Nanobody variants against the THUMP domain of human THUMP domain-containing protein 1

The starting design was a nanobody with no well-defined seat on its target, the THUMP domain of human THUMP domain-containing protein 1. All structures and binding outcomes here were computed, not measured.

Target sequence: DMYKTKKKKTRVILRMLPISGTCKAFLEDMKKYAETFLEPWFKAPNKGTFQIVYKSRNNSHVNREEVIRELAGIVCTLNSENKVDLTNPQYTVVVEIIKAVCCLSVVK

Starting nanobody: QLQLVESGGGLVQAGGSMRLSCAASRNIAYYTMGWHRQAPGKQRELVAKIDSTRTYYADSVKGRFTISRDNTKNTVYLQMNSLKVEDTAVYYCAAQDYFTDKTYWGQGTQVTVSS

In silico complex, binder last:
């Protein structure tokens, strides 16, 4: 029997666990961070099919298309065998921008 | 603004082979890439296209031509084997933007197949 207070706290924590990293919400900062952050999934010998999903709220200083294209370029640079698949990707790279903060995550 | 530059065209004898290259000015991961050709007096026609993992070929070139891409070099290739005089045309590289459906074109490269 785990503690009841532990159960209450862990329930909230489990639903709010983002497996992500954060950086400033500017293109160059996002690129620098992504080069290292994405390595566990995409740096050789690892590889896979992927898509980039962009979510932004109350932020207009970063161009959605440009972010997606630049991050996809980084994934392909990490391993030339990584390929975009918009239908059934093995990985989804999620970019969430909230005001001046960017959260990156990779989900299956 | 995506820019496309074709190279590799020239004169080749029928039955020969030739490889065209198309260099893009930025990464091509979110584009459908393709090759079109236009013979004198004819309309431009699709020859081959490639998105992430799928390819398409016009019936007239299937089995003889192969399209491929290298996203790390932002380059698309067209390997042309068993060339025929009927393959003589200006070959254009094309990129269709996934987000906007806009199509970008290269300047073209001449391929001439002599008998």
């Amino acid at each position: 029997d785990m503690y009841k207070t532990k159960k209450k706290k862990t329930r909230v924590i489990l639903r709010m666990l983002p497996i992500s990293g954060t950086c400033k919400a500017f293109l160059e900062d996002m690129k620098k961070y992504a080069e290292t952050f994405l390595e566990p999934w995409f740096k050789a010998p690892n590889k896979g099919t992927f898509q980039i999903v962009y979510k932004s709220r109350n932020n207009s200083h970063v161009n959605r298309e440009e972010v997606i294209r630049e991050l996809a370029g980084i994934v392909c640079t990490l391993n030339s065998e990584n390929k975009v698949d918009l239908t059934n990707p093995q990985y989804t790279v999620v970019v969430e921008i909230i005001k001046a903060v960017c959260c990156l995550s990779v989900v299956k | 603004q995506l820019q496309l530059v074709e190279s590799g065209g020239g004169l080749v004898q029928a039955g020969g082979s030739m490889r065209l290259s198309c260099a893009a000015s930025r990464n091509i991961a979110y584009y459908t890439m393709g090759w079109h050709r236009q013979a004198p007096g004819k309309q431009r026609e699709l020859v081959a296209k490639i998105d992430s993992t799928r390819t398409y070929y016009a019936d007239s070139v299937k089995g003889r031509f192969t399209i491929s891409r290298d996203n790390t070099k932002n380059t698309v290739y067209l390997q042309m084997n068993s060339l025929k005089v009927e393959d003589t045309a200006v070959y254009y590289c094309a990129a269709q933007d996934y987000f906007t459906d806009k199509t970008y074109w290269g300047q073209g490269t001449q391929v001439t197949v002599s008998s």

Numbering runs sequentially along each chain, not by an antibody scheme. All mutations were in the binder, and each step was built on and compared with the incumbent, the best design so far.

The first step, A29R/T100S, changed CDR1 and CDR3 residues with no assignable contacts. According to the prediction, it made the binder worse at holding the target. The pose remained uncertain and offered no explanation.

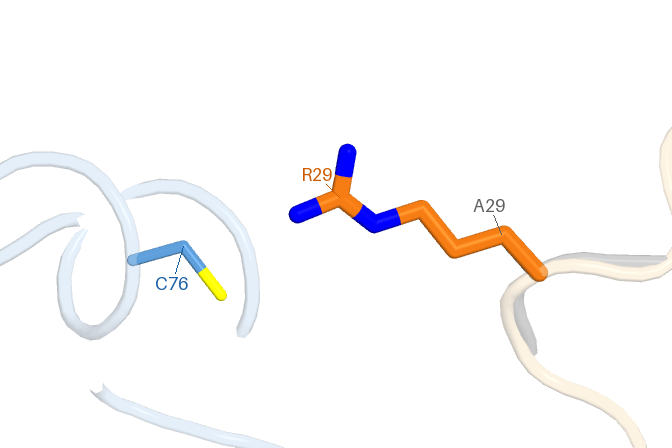
A29R near target C76, with the old side chain gray, the new one orange and target residues blue. Only one of the repeated predictions is pictured each time, with dashes for its possible hydrogen bonds; only those that persist from model to model count as bonds in the text.

The second step, T53V/F99W, altered CDR2 and CDR3, again at residues without known partners. The variant's predicted affinity sank below the incumbent's. Removing a hydroxyl and enlarging a ring had left the binder unsettled.

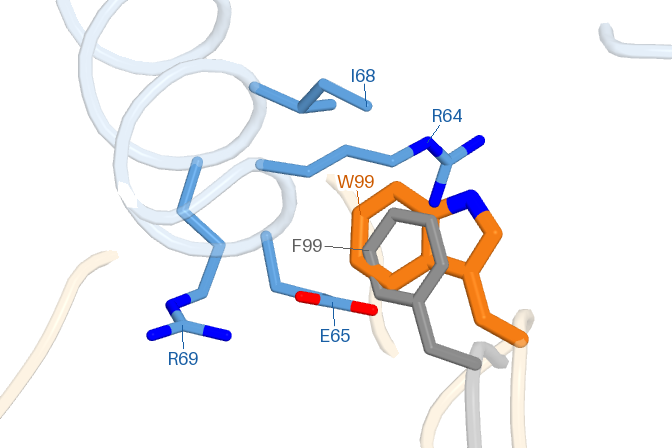
F99W with target R64, E65, I68 and R69.

The third step, N27W/S52Y, put aromatics in place of polar CDR1 and CDR2 residues whose contacts were undefined. The modelled bond with the target was about as strong as before. No reliable pose emerged, and the starting design stayed.

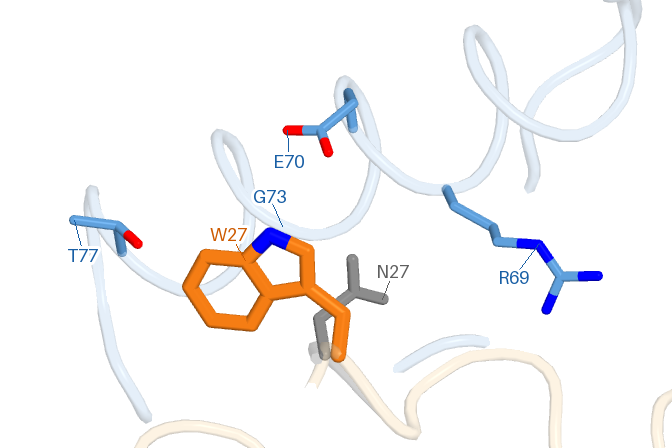
N27W with target R69, E70, G73 and T77.

The fourth step, Y30F/T53V/F99W, changed all three loops of the still unplaced binder. The model suggested greatly enhanced recognition, and the variant became the incumbent. F30 now lay against target A72, G73 and C76 on a helix and V84 in a loop. V53 met target K83 and D85, while W99 touched target I68, A72 and V84 and made a backbone hydrogen bond with R64.

Only Y30F separated this variant from that of the second step, so losing the hydroxyl was decisive in this background. The largely nonpolar patch probably could not bury it without leaving its hydrogen bonds unsatisfied.

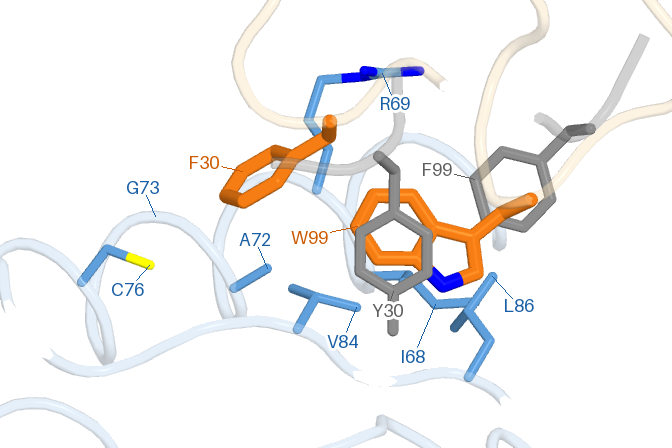
Y30F and F99W with target I68, R69, A72, G73, C76, V84 and L86.

The fifth step, F30I/R54L, replaced that ring and an arginine salt-bridged to target D85. According to the prediction, the binder became far worse at holding the target. It lost its defined pose, plausibly because isoleucine could not reproduce the flat ring, leucine could not pair with the acid, or both.

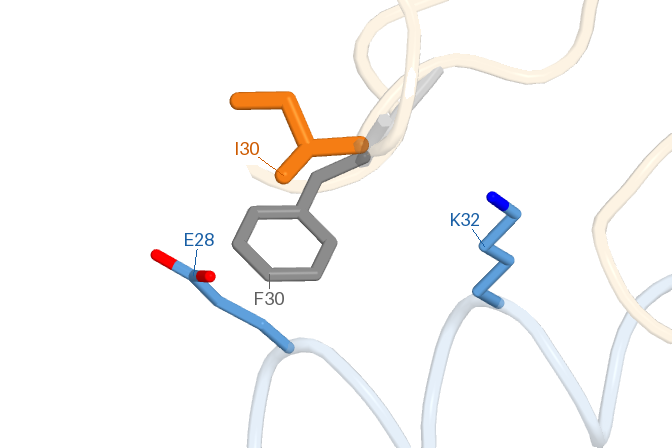
F30I with target E28 and K32.

The sixth step was S52F/V53F/D97E. S52 had hydrogen-bonded to the backbone of target V84, V53 had touched K83 and D85, and D97 had paired with target R69 near the like-charged E65. Computed affinity fell far below the incumbent's. No dependable placement remained; the rings may have crowded the target loop, or the longer acid may have upset the salt bridge.

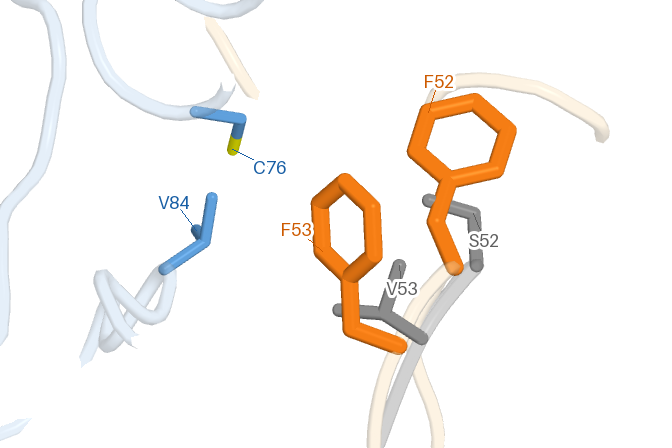
V53F and S52F with target C76 and V84.

The seventh step, S52L/W99I/T100K, changed the same serine, the tryptophan on target I68, A72 and V84, and a threonine against target E65. The predicted bond was far weaker than the incumbent's. The pose became uncertain despite lysine's potential to pair with E65, and losing the broad ring at 99 was one possible cause.

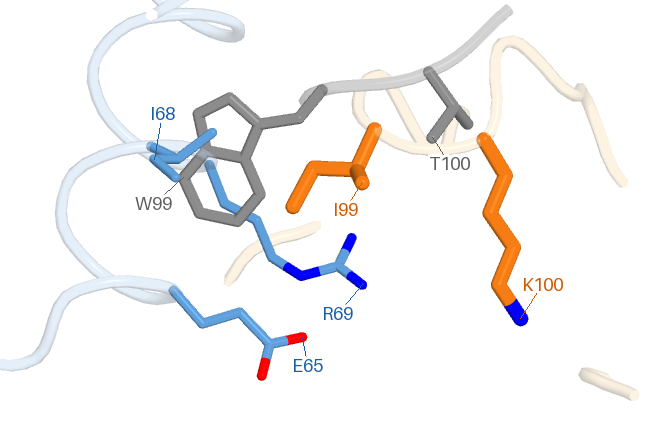
W99I and T100K with target E65, I68 and R69.

The eighth step, F30Y/S52F, altered the ring on the target helix and the serine bonded to target V84. The model suggested severely hindered recognition. The binder had no settled position, consistent with the earlier cost of a hydroxyl at 30, though F52 may have contributed.

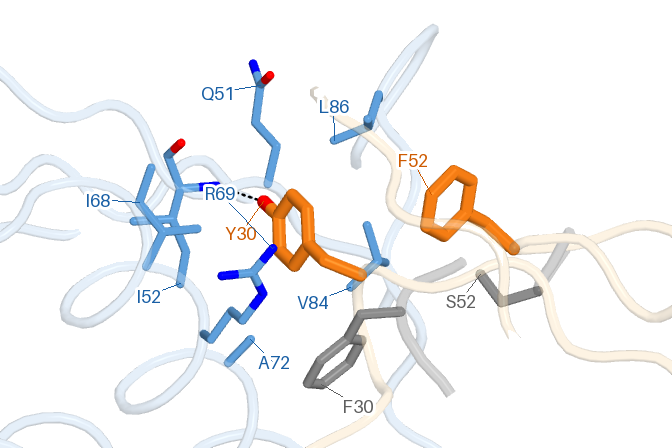
F30Y and S52F with target Q51, I52, I68, R69, A72, V84 and L86.

The ninth step, A29K/W99F, replaced an alanine without a steady partner and the tryptophan touching target R64, I68, A72 and V84. According to the prediction, this made the binder better at holding the target, and both mutations were kept. K29 reached target C76, while F99 rested on I68, R69 and A72 without the bond to R64. Lysine's long methylene chain may have added packing, or the smaller ring may have fitted the helix better.

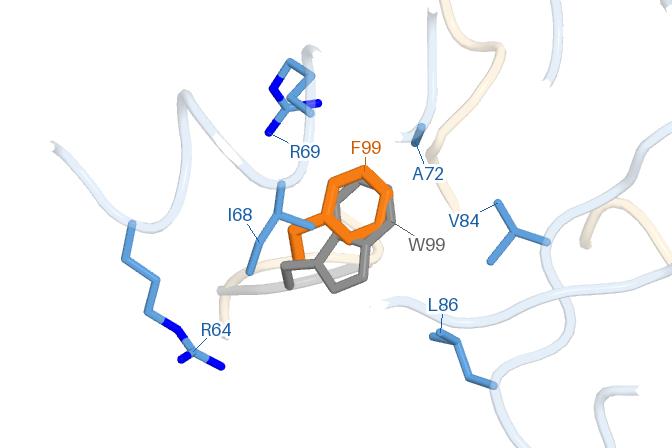
W99F with target R64, I68, R69, A72, V84 and L86.

The tenth step, F30N/F99S, exchanged the rings lying along the target helix from I68 to C76 for small polar residues. Predicted affinity dropped far below the incumbent's. The binder could no longer be placed reliably, presumably because so much nonpolar surface had gone.

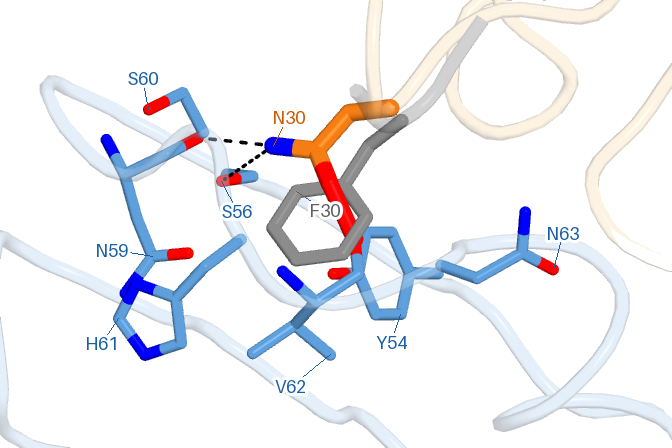
F30N with target Y54, S56 and N59 to N63.

The eleventh step was Y56D/Q96E/Y98I. Only Y98 had made steady contacts, with target V84 and L86. The modelled bond was weaker than the incumbent's. I98 kept V84 but lost L86, and neither new acid found a partner. Binder R54 lost a hydrogen bond to target T87, although D97 no longer sat close to target E65. Isoleucine probably spanned the loop less well than tyrosine.

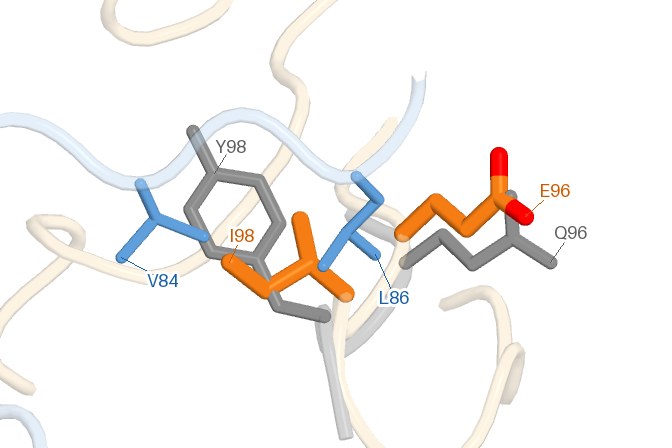
Y98I and Q96E with target V84 and L86.

The twelfth step, K29M/Y31F/Q96E, changed the lysine on target C76 and two residues lacking steady contacts. The model suggested much poorer recognition. M29 touched target C76 and V84, while F31 and E96 stayed unengaged. Binder F30 shifted from target G73 and C76 to I68 and R69, Y98 lost target V84, and binder R26 approached the like-charged target R69. This rearrangement probably did the harm, but could not be traced to one mutation.

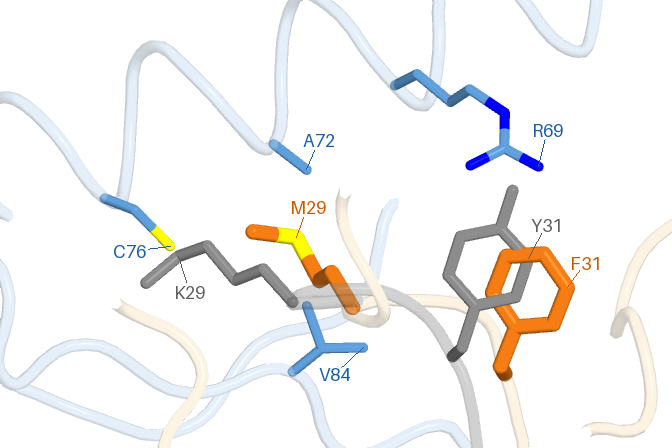
K29M and Y31F with target R69, A72, C76 and V84.

The thirteenth step was S52M/T100S. S52 had touched target K83 and bonded to the V84 backbone, and T100 had leaned on target E65. According to the prediction, the variant held the target better, and it became the incumbent. M52 lay against K83 and V84, while S100 only grazed E65. Flexible nonpolar packing may have outweighed the lost hydrogen bond, though neither mutation was tested alone.

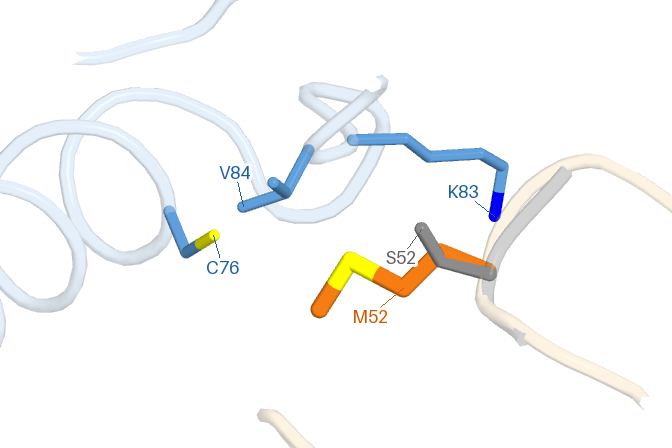
S52M with target C76, K83 and V84.

The fourteenth step, Y98V/S100N, replaced the tyrosine on target V84 and L86 and the serine beside target E65. Expected affinity sank far below the incumbent's. V98 retained only L86, V53 lost target K83, and R54 lost its bond to target T87. N100 hydrogen-bonded to E65 and F99 gained target V84, but these apparently could not offset a looser grip on the loop.

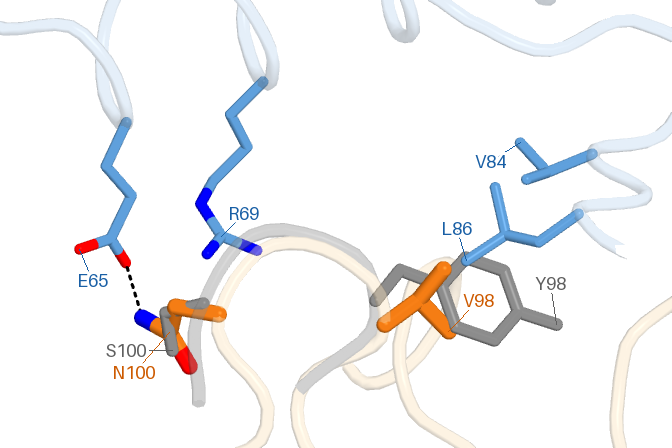
Y98V and S100N with target E65, R69, V84 and L86.

The fifteenth step, M52S/T55I/Q96E, changed the methionine on target K83 and V84 and two residues without steady partners. The computed bond was weaker than the incumbent's. S52 regained its hydrogen bond and S100 settled against target E65, but I55 and E96 made no lasting contact and R54 lost target T87. Missing methionine packing was a plausible cause, although Q96E had also accompanied earlier losses.

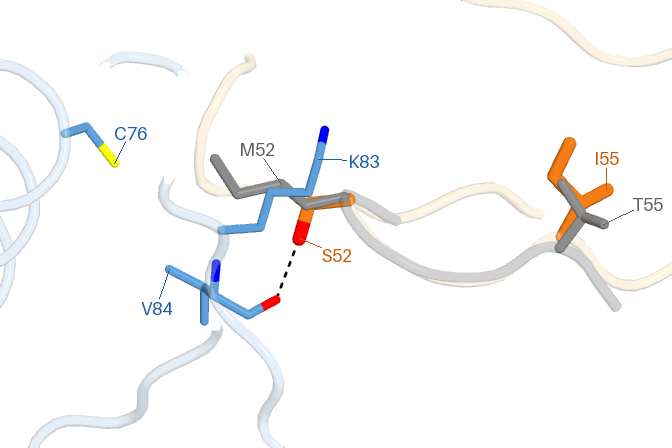
M52S and T55I with target C76, K83 and V84.

The sixteenth step, M52S/Y98K/S100T, altered the residues covering target K83, V84 and L86 and the serine brushing E65. The model suggested greatly hindered recognition, and no clear pose survived. The variant differed from the well-seated ninth-step design only by Y98K, which implied that this nonpolar patch tolerated lysine poorly in place of the ring.

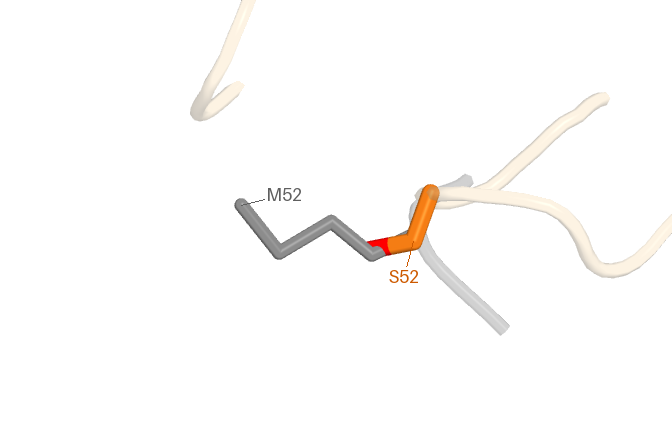
M52S, with the old binder superposed on the new pose.

The best design overall came from the thirteenth step. It carried A29K/Y30F/S52M/T53V/T100S, had a confidently modelled interface, and was predicted to bind far better than the start.

Final nanobody: QLQLVESGGGLVQAGGSMRLSCAASRNIKFYTMGWHRQAPGKQRELVAKIDMVRTYYADSVKGRFTISRDNTKNTVYLQMNSLKVEDTAVYYCAAQDYFSDKTYWGQGTQVTVSS

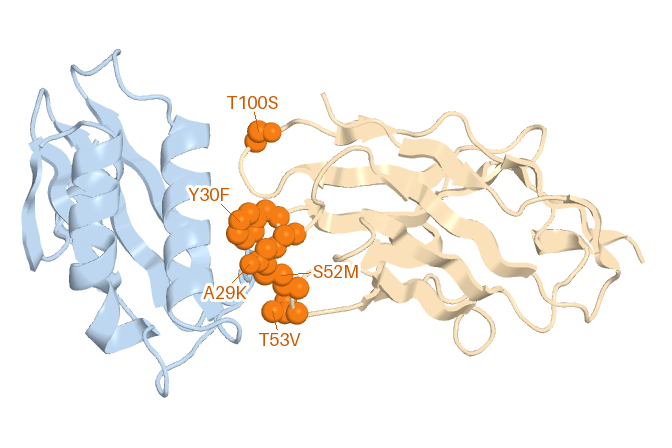
The final complex, with the target pale blue, the binder pale orange and side chains differing from the start as orange spheres.

The predictions favored aromatic rings across the target's helix and neighboring loop: binder F30 on A72, G73, C76 and V84, F99 on I68, R69 and A72, and Y98 on V84 and L86. The evidence was clearest at 30 and 98, while 99 also accommodated tryptophan. Around this core, the favored design placed K29 on target C76, flexible M52 and compact V53 along target K83 to D85, and a small serine at 100. Salt bridges joined binder R54 to target D85 and binder D97 to target R69. These surrounding positions were only ever changed in combination.

The predictions argued against a hydroxyl at 30 and a lysine at 98. Less directly, they disfavored nonaromatic residues at 30, 98 or 99, phenylalanine at 52 or 53, loss of R54, and glutamate at 96.